The target was a FeoA family protein from Vibrionaceae, possibly just one domain of it; the family is associated with bacterial ferrous iron uptake. The site spanned a helical face and a neighbouring strand, and the binder was a nanobody.

Target sequence: MFGFFKKNKEKHSQQDQQKTLFGAALHTEHKIKQIRQEDQEMAYFLNTLGCFEGEPVTIVSVLSDTYVISVKDARYSIDSDLAKTVVLY

Starting nanobody: QVQLQESGGGLVQAGGSLRVSCAASGRDSSRATIAWFRQAPGKEREFLAAMNKGDRKAYGDSVRGRFTISRDYAKNSVDLQLDGLRPEDTAVYYCAAFSSTREGGVLVYNDYWGQGTQVTVSS

The predicted pose of the binder on its target:
Amino acid sequence: MFGFFKKNKEKHSQQDQQKTLFGAALHTEHKIKQIRQEDQEMAYFLNTLGCFEGEPVTIVSVLSDTYVISVKDARYSIDSDLAKTVVLY
Amino acid sequence: QVQLQESGGGLVQAGGSLRVSCAASGRDSSRATIAWFRQAPGKEREFLAAMNKGDRKAYGDSVRGRFTISRDYAKNSVDLQLDGLRPEDTAVYYCAAFSSTREGGVLVYNDYWGQGTQVTVSS
Repeated sequence: MFGFFKKNKEKHSQQDQQKTLFGAALHTEHKIKQIRQEDQEMAYFLNTLGCFEGEPVTIVSVLSDTYVISVKDARYSIDSDLAKTVVLY
Repeated sequence: QVQLQESGGGLVQAGGSLRVSCAASGRDSSRATIAWFRQAPGKEREFLAAMNKGDRKAYGDSVRGRFTISRDYAKNSVDLQLDGLRPEDTAVYYCAAFSSTREGGVLVYNDYWGQGTQVTVSS
């Protein structure tokens, strides 16, 4: 019983255990742990906007596929795929 | 190495639209994150929008819902559609490329900037 469901759940949970901005609580101050480096150029660009480890980030709103976030008192709209690259504590 | 050329600026009446284009070339251009900024006289440079190689997008809040970034594969450009233009949108619009290269096995990040294109919105 547990072998099949546990294996699939563990695989899925391990891939989803990395908390990201995607699906994170709104209006809550989160801390950036890292930016995923699969797209090194975009990760570098996000750093230039102030998205560094330890930096506070808040989700202001989510509408469809768009996340409005606040970092260093500036607001940005990013798509959900980009939100998945921002890993939180 | 990335070379950038902006085009599409001009004079437009308030409420109007313009499309500015950023043609990117050079050996590192296909991997670059392309971003649009603007700067009005006496003001700090303002981030508008960015698009990565996989077409993921970010927008500055001041232009959300009015400006749209897109890639034109036929022209090999990253475009910014400027809708609902207001006199306060008057600025030089800059394209930038955020790229990386390996130099001697070390990852090095580089920023490239175009010369800018003037957008002027009359009341």

Numbering runs sequentially along each chain, without an antibody scheme. Every structure and outcome here was computed, and nothing was measured.

In the starting model, the nanobody's CDRs and framework covered the target helix bearing E41, M42, Y44 and F45, while nanobody residues 57 to 61 ran alongside the target's R75–D79 strand. Each candidate added nanobody mutations to the best design so far, the baseline, and was compared with it.

T33I+F98L came out far behind in the prediction. In CDR1, T33 had rested against target E41, M42 and F45 and hydrogen-bonded to the M42 backbone, while F98 in CDR3 lay against target Y44 and F45. The mutations removed a hydroxyl and an aromatic ring, and the complex could not be modelled reliably enough to tell which mattered.

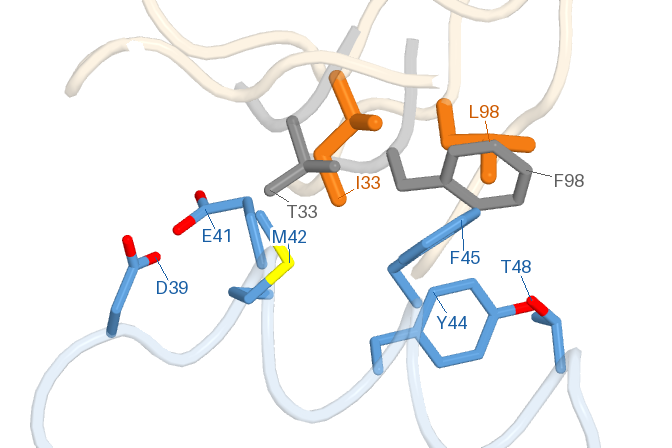
T33I+F98L near target E41, M42, Y44 and F45, with old side chains gray, new ones orange and target residues blue. Here and below, any dashes link polar atoms that lie close in one sampled model; the discussion ignores those that don't recur across predictions.

Y109F+D111Y ranked far worse. Both positions lie in CDR3, where Y109 had met target Q40 and Y44, and D111 had hydrogen-bonded to Y44. A bulky ring replacing that small acceptor may have been the problem, but no dependable structure emerged to check.

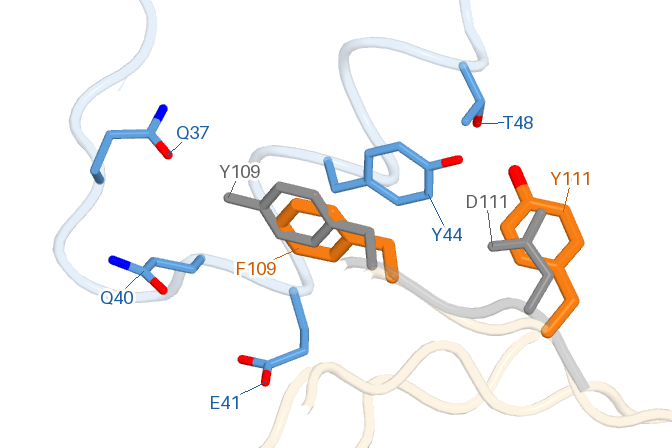
Y109F+D111Y beside target Q40 and Y44.

F98T alone also fell far behind, with no trustworthy placement on the target. Threonine is short and polar, so it probably could not cover target Y44 and F45 as the phenyl ring had.

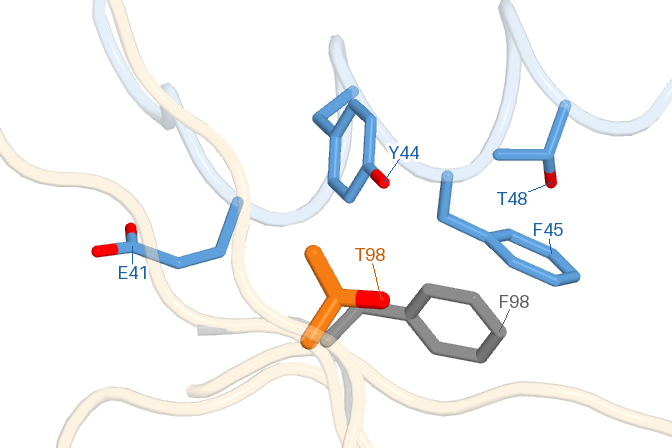
F98T laid onto the earlier design's pose, near target Y44 and F45.

A50I+D111S ranked much worse. In CDR2, A50 had touched target F45, and isoleucine reached M42 as well, but the nanobody's T33 lost its packing on both and R31 lost its salt bridge to target E41. That suggested crowding. S111 also let go of target Y44, so either mutation could have contributed.

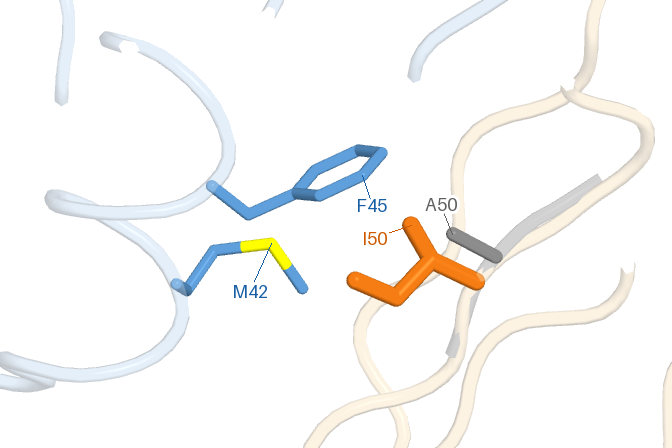
A50I next to target M42 and F45.

A32V came out behind. This CDR1 alanine had only grazed target E41, and valine made no lasting contact. Further away, the nanobody's K57 lost its backbone hydrogen bonding to target D79, and Y109 left target Q40. The branched side chain may have shifted the loop and the binder's seating.

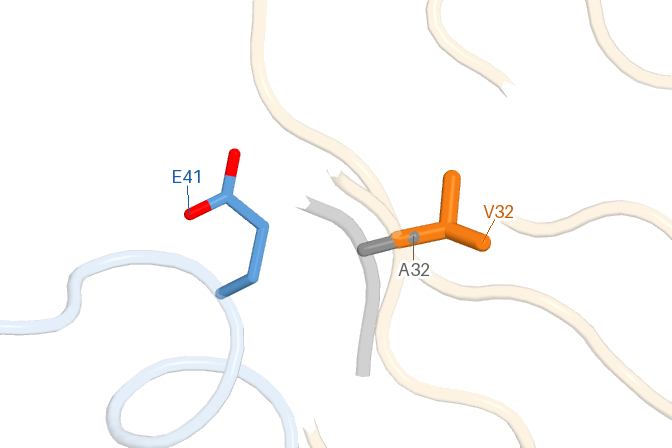
A32V near target E41.

T33F+F98Y ranked worse. Y98 kept the packing on target Y44 and F45. F33 still touched target E41, M42 and F45 but had no hydroxyl for the M42 backbone, and the nanobody's R31 salt bridge and K57 backbone bonds disappeared. Position 33 was the likelier culprit, though it was not changed alone.

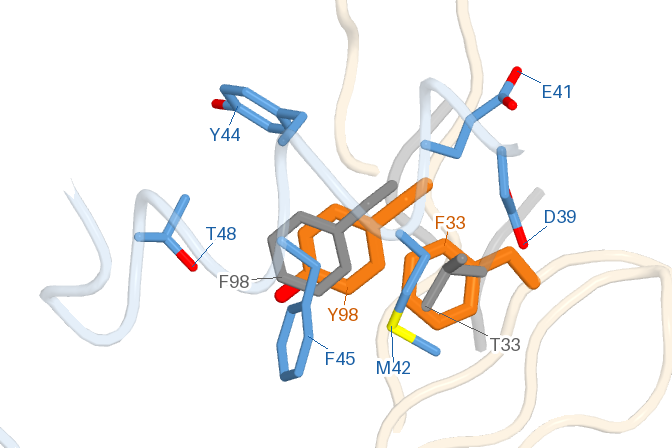
T33F+F98Y among target E41, M42, Y44 and F45.

F98Y+Y109F came out ahead in the prediction and became the baseline. In effect, a hydroxyl moved between the two CDR3 rings. Y98 still lay on target Y44 and F45, and F109 on Q40 and Y44, while the nanobody's D111 lost its packing on Y44 but kept the hydrogen bond. The contacts did not explain the gain.

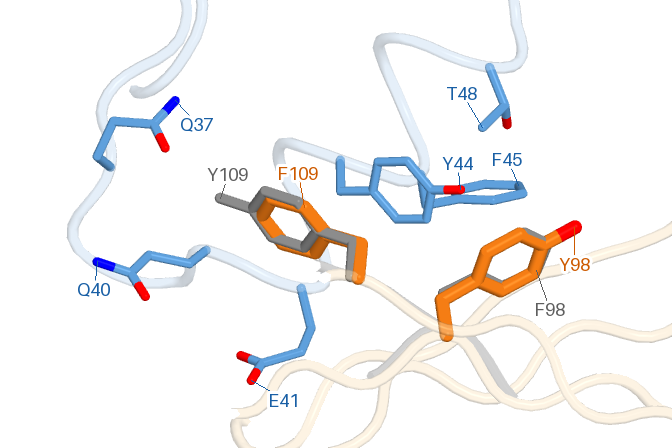
F98Y+Y109F around target Q40, Y44 and F45.

K53Y+F109Y ranked far worse, and the model could not place the nanobody with confidence. K53 in CDR2 had only brushed target D39 in this baseline, though it had paired with E41 at the start. Losing a positive charge beside those acids could have hurt, as could restoring the hydroxyl at 109, next to target Q40 and Y44.

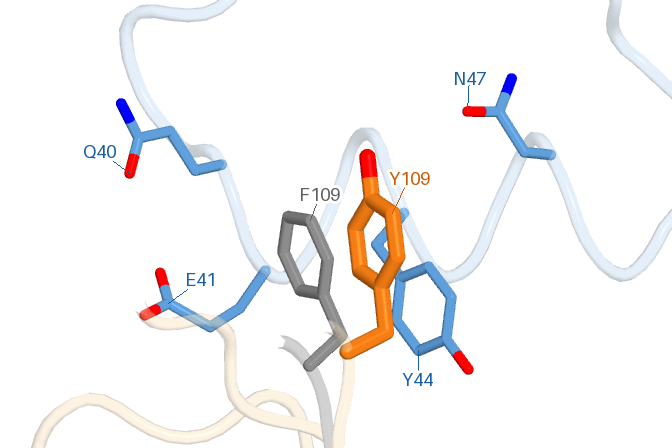
F109Y laid onto the earlier design's pose, beside target Q40 and Y44.

With F109G+D111N, the prediction again dropped far behind and gave no reliable complex. Glycine removed the side chain covering target Q40 and Y44, and asparagine took the charge off Y44's hydrogen-bond partner. The two effects could not be separated.

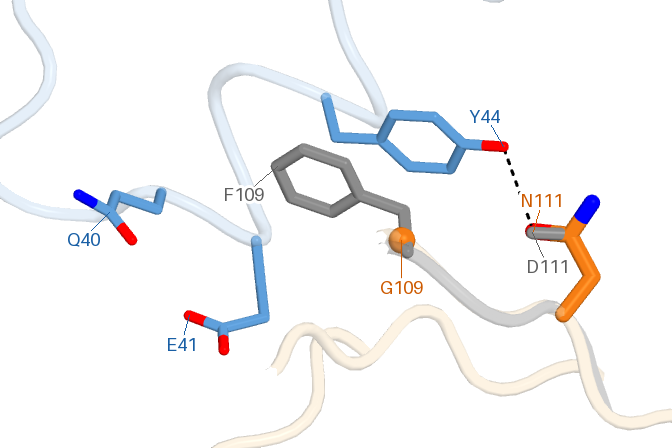
F109G+D111N near target Q40 and Y44.

R56I ranked better and was carried forward. The CDR2 arginine had leaned on target D81 and L82 without a salt bridge; isoleucine kept those contacts and added D79. A compact nonpolar side chain plausibly supplied that packing with less flexibility to give up.

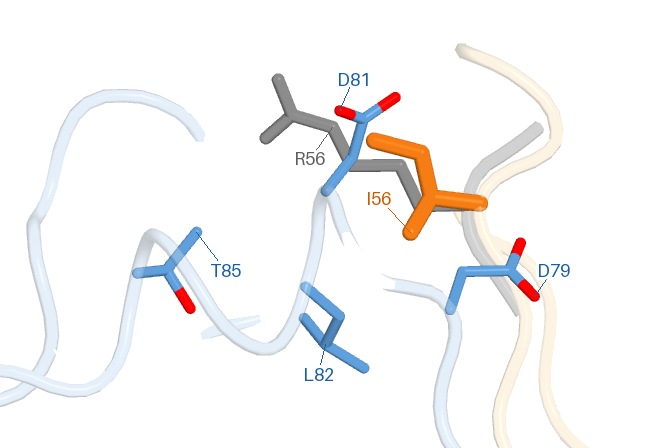
R56I against target D79, D81 and L82.

G54R left the ranking about level and was not kept. Neither residue at this CDR2 position held a steady target contact. The nanobody's K53 lost salt bridges to target D39 and E41 while S100 gained packing on E41, with no evident net effect.

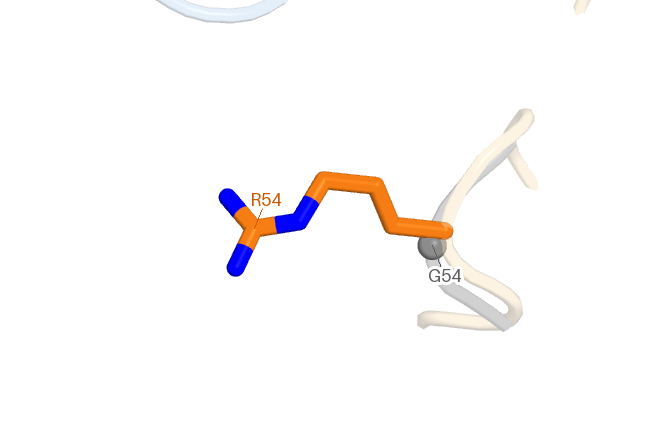
G54R, with no target residue close enough to draw.

N52S+A58V came out ahead, giving a new baseline. In CDR2, serine gave up asparagine's hydrogen bond to target D39 but stayed against M42. A58 had scarcely reached the target, whereas valine nestled against its M42, Y76 and I78. Filling that hydrophobic patch probably outweighed the lost bonds, which included one from the K57 backbone to target D79, though neither mutation was tested alone.

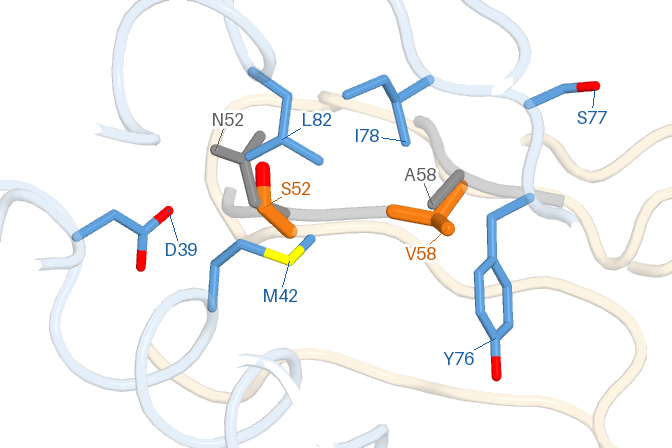
N52S+A58V near target D39, M42, Y76 and I78.

G54R+N110G ranked about the same, so the baseline stayed. Neither original residue had held on to the target; R54 now skimmed target E38 and D39, and G110 in CDR3 skimmed Y44. The nanobody's D111 lost both its hydrogen bond and its packing with Y44, suggesting these were not indispensable here.

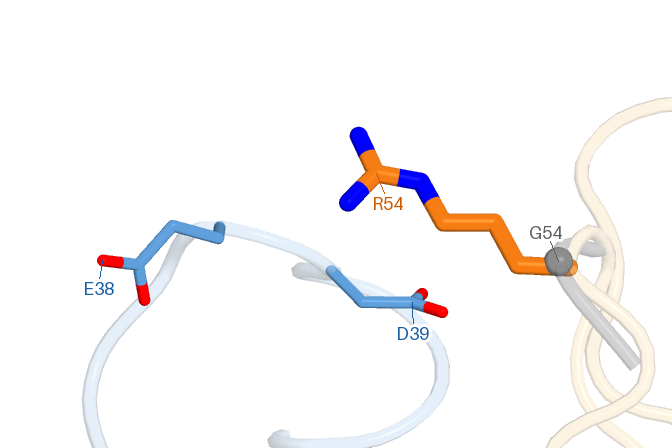
G54R near target E38 and D39.

F109L made little difference to the prediction and was set aside. Leucine stayed on target Y44 but lost Q40, and the nanobody's D111 stopped packing on Y44. Nonpolar bulk apparently sufficed at 109, even without a ring.

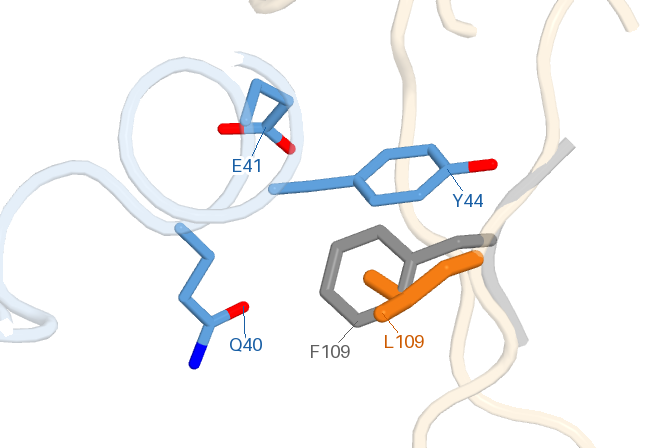
F109L beside target Q40 and Y44.

The reversion I56R came out roughly even, and isoleucine stayed. Arginine kept the packing on target D81 and L82, reached T85, formed a salt bridge with D39 and hydrogen-bonded to the D81 backbone. The nanobody's S52 and K57 gained polar contacts too, yet the ranking did not improve. Isoleucine's earlier advantage may have depended on the old neighbours at 52 and 58.

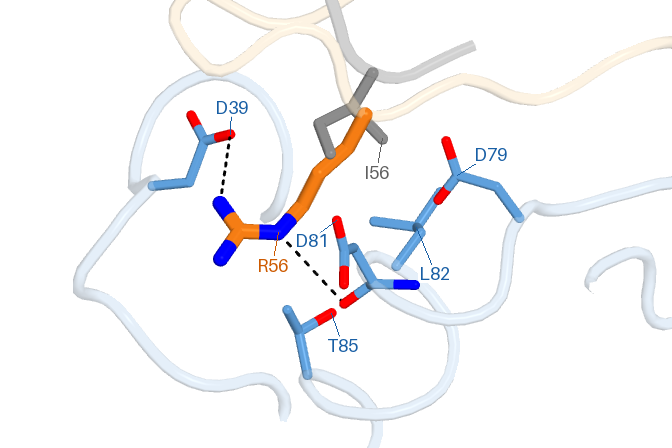
I56R among target D39, D81, L82 and T85.

Y98L+F109Y ranked far worse. Y98 had spanned target Y44, F45 and T48; leucine fell short of T48, and Y109 touched Y44 but not Q40. Elsewhere, T33 came off target M42, framework F47 came off target L49, and D111 lost its hydrogen bond. This fitted a need for a ring at 98, although F109Y may have shared the blame.

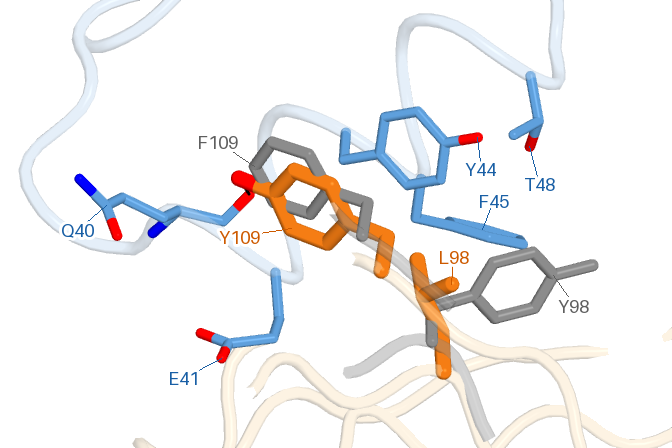
Y98L+F109Y around target Q40, Y44, F45 and T48.

D55G came out level and was not adopted. This CDR2 position had no steady contact with the target either way, so there was probably little to gain or lose.

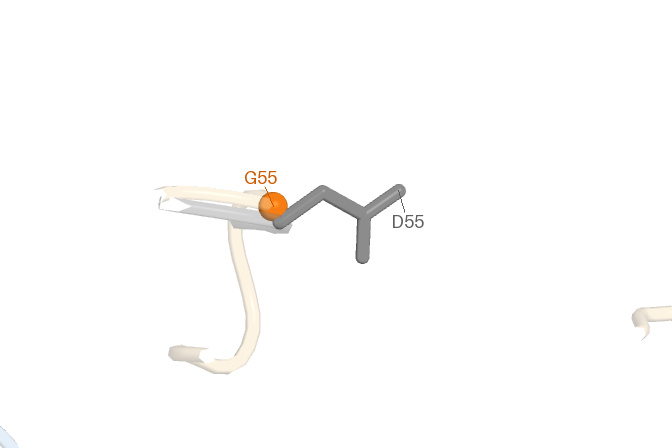
D55G, with no target residue near enough to show.

R31F+A50Y came out behind in the prediction. Phenylalanine gave up the CDR1 salt bridge to target E41 and found no replacement. Y50 reached target M42 as well as F45, but the nanobody's T33 lost its packing on both and its hydrogen bond. This echoed the apparent crowding with I50, though the lost charge could also have mattered.

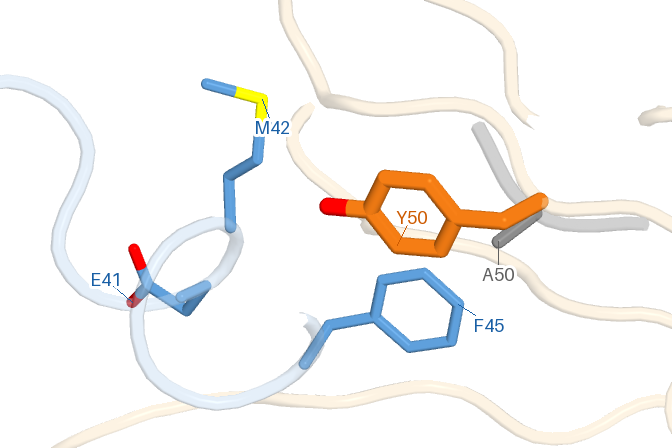
A50Y against target M42 and F45.

G54R, tried alone on this baseline, again ranked about the same and was left out. Where glycine had made no steady contact, arginine only grazed target E38 and D39, forming no salt bridge.

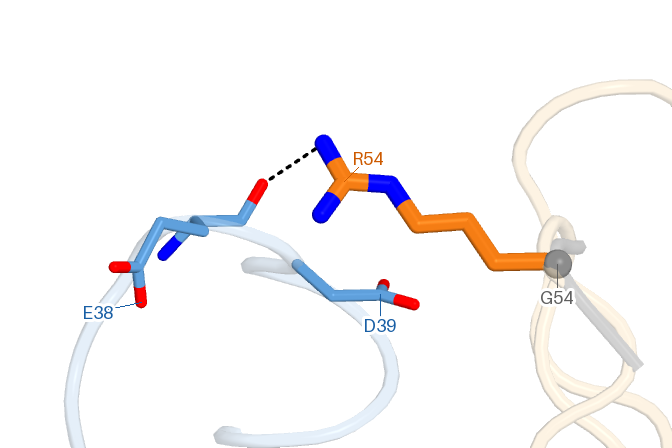
G54R beside target E38 and D39.

The best design overall was N52S+R56I+A58V+F98Y+Y109F. It ranked far better than the start and had a confidently predicted interface.

Final nanobody: QVQLQESGGGLVQAGGSLRVSCAASGRDSSRATIAWFRQAPGKEREFLAAMSKGDIKVYGDSVRGRFTISRDYAKNSVDLQLDGLRPEDTAVYYCAAYSSTREGGVLVFNDYWGQGTQVTVSS

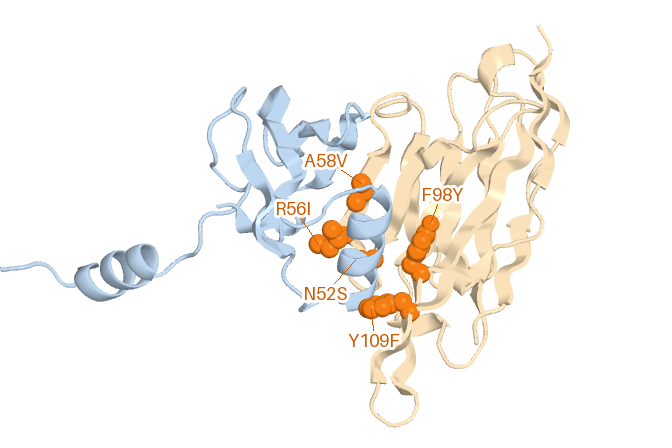
The whole final complex, with the target pale blue, the nanobody pale orange and the side chains that differ from the start as orange spheres.

Taken together, the predictions favored close coverage of target M42, Y44 and F45. On the nanobody, that meant an aromatic ring at 98, phenylalanine or leucine at 109, and valine at 58 against target M42, Y76 and I78. Small residues at 33 and 50 seemed to share the space over target F45 best, with T33 also bonding to the M42 backbone.

Around that core, the best model kept nanobody R31, K53 and S100 on target E41, and D111 on target Y44. Framework F47 covered target F45, L49 and Y76, while the backbones of Y59 and D61 paired with target S77 and R75. Position 56 ultimately accepted isoleucine or arginine, and the mutations at 54 and 55 offered nothing.

The predictions argued most directly against threonine at 98 and valine at 32. On the weaker evidence of paired mutations, they also disfavored leucine at 98, bulk at 33 or 50, glycine or a return to tyrosine at 109, and replacing R31, K53 or D111.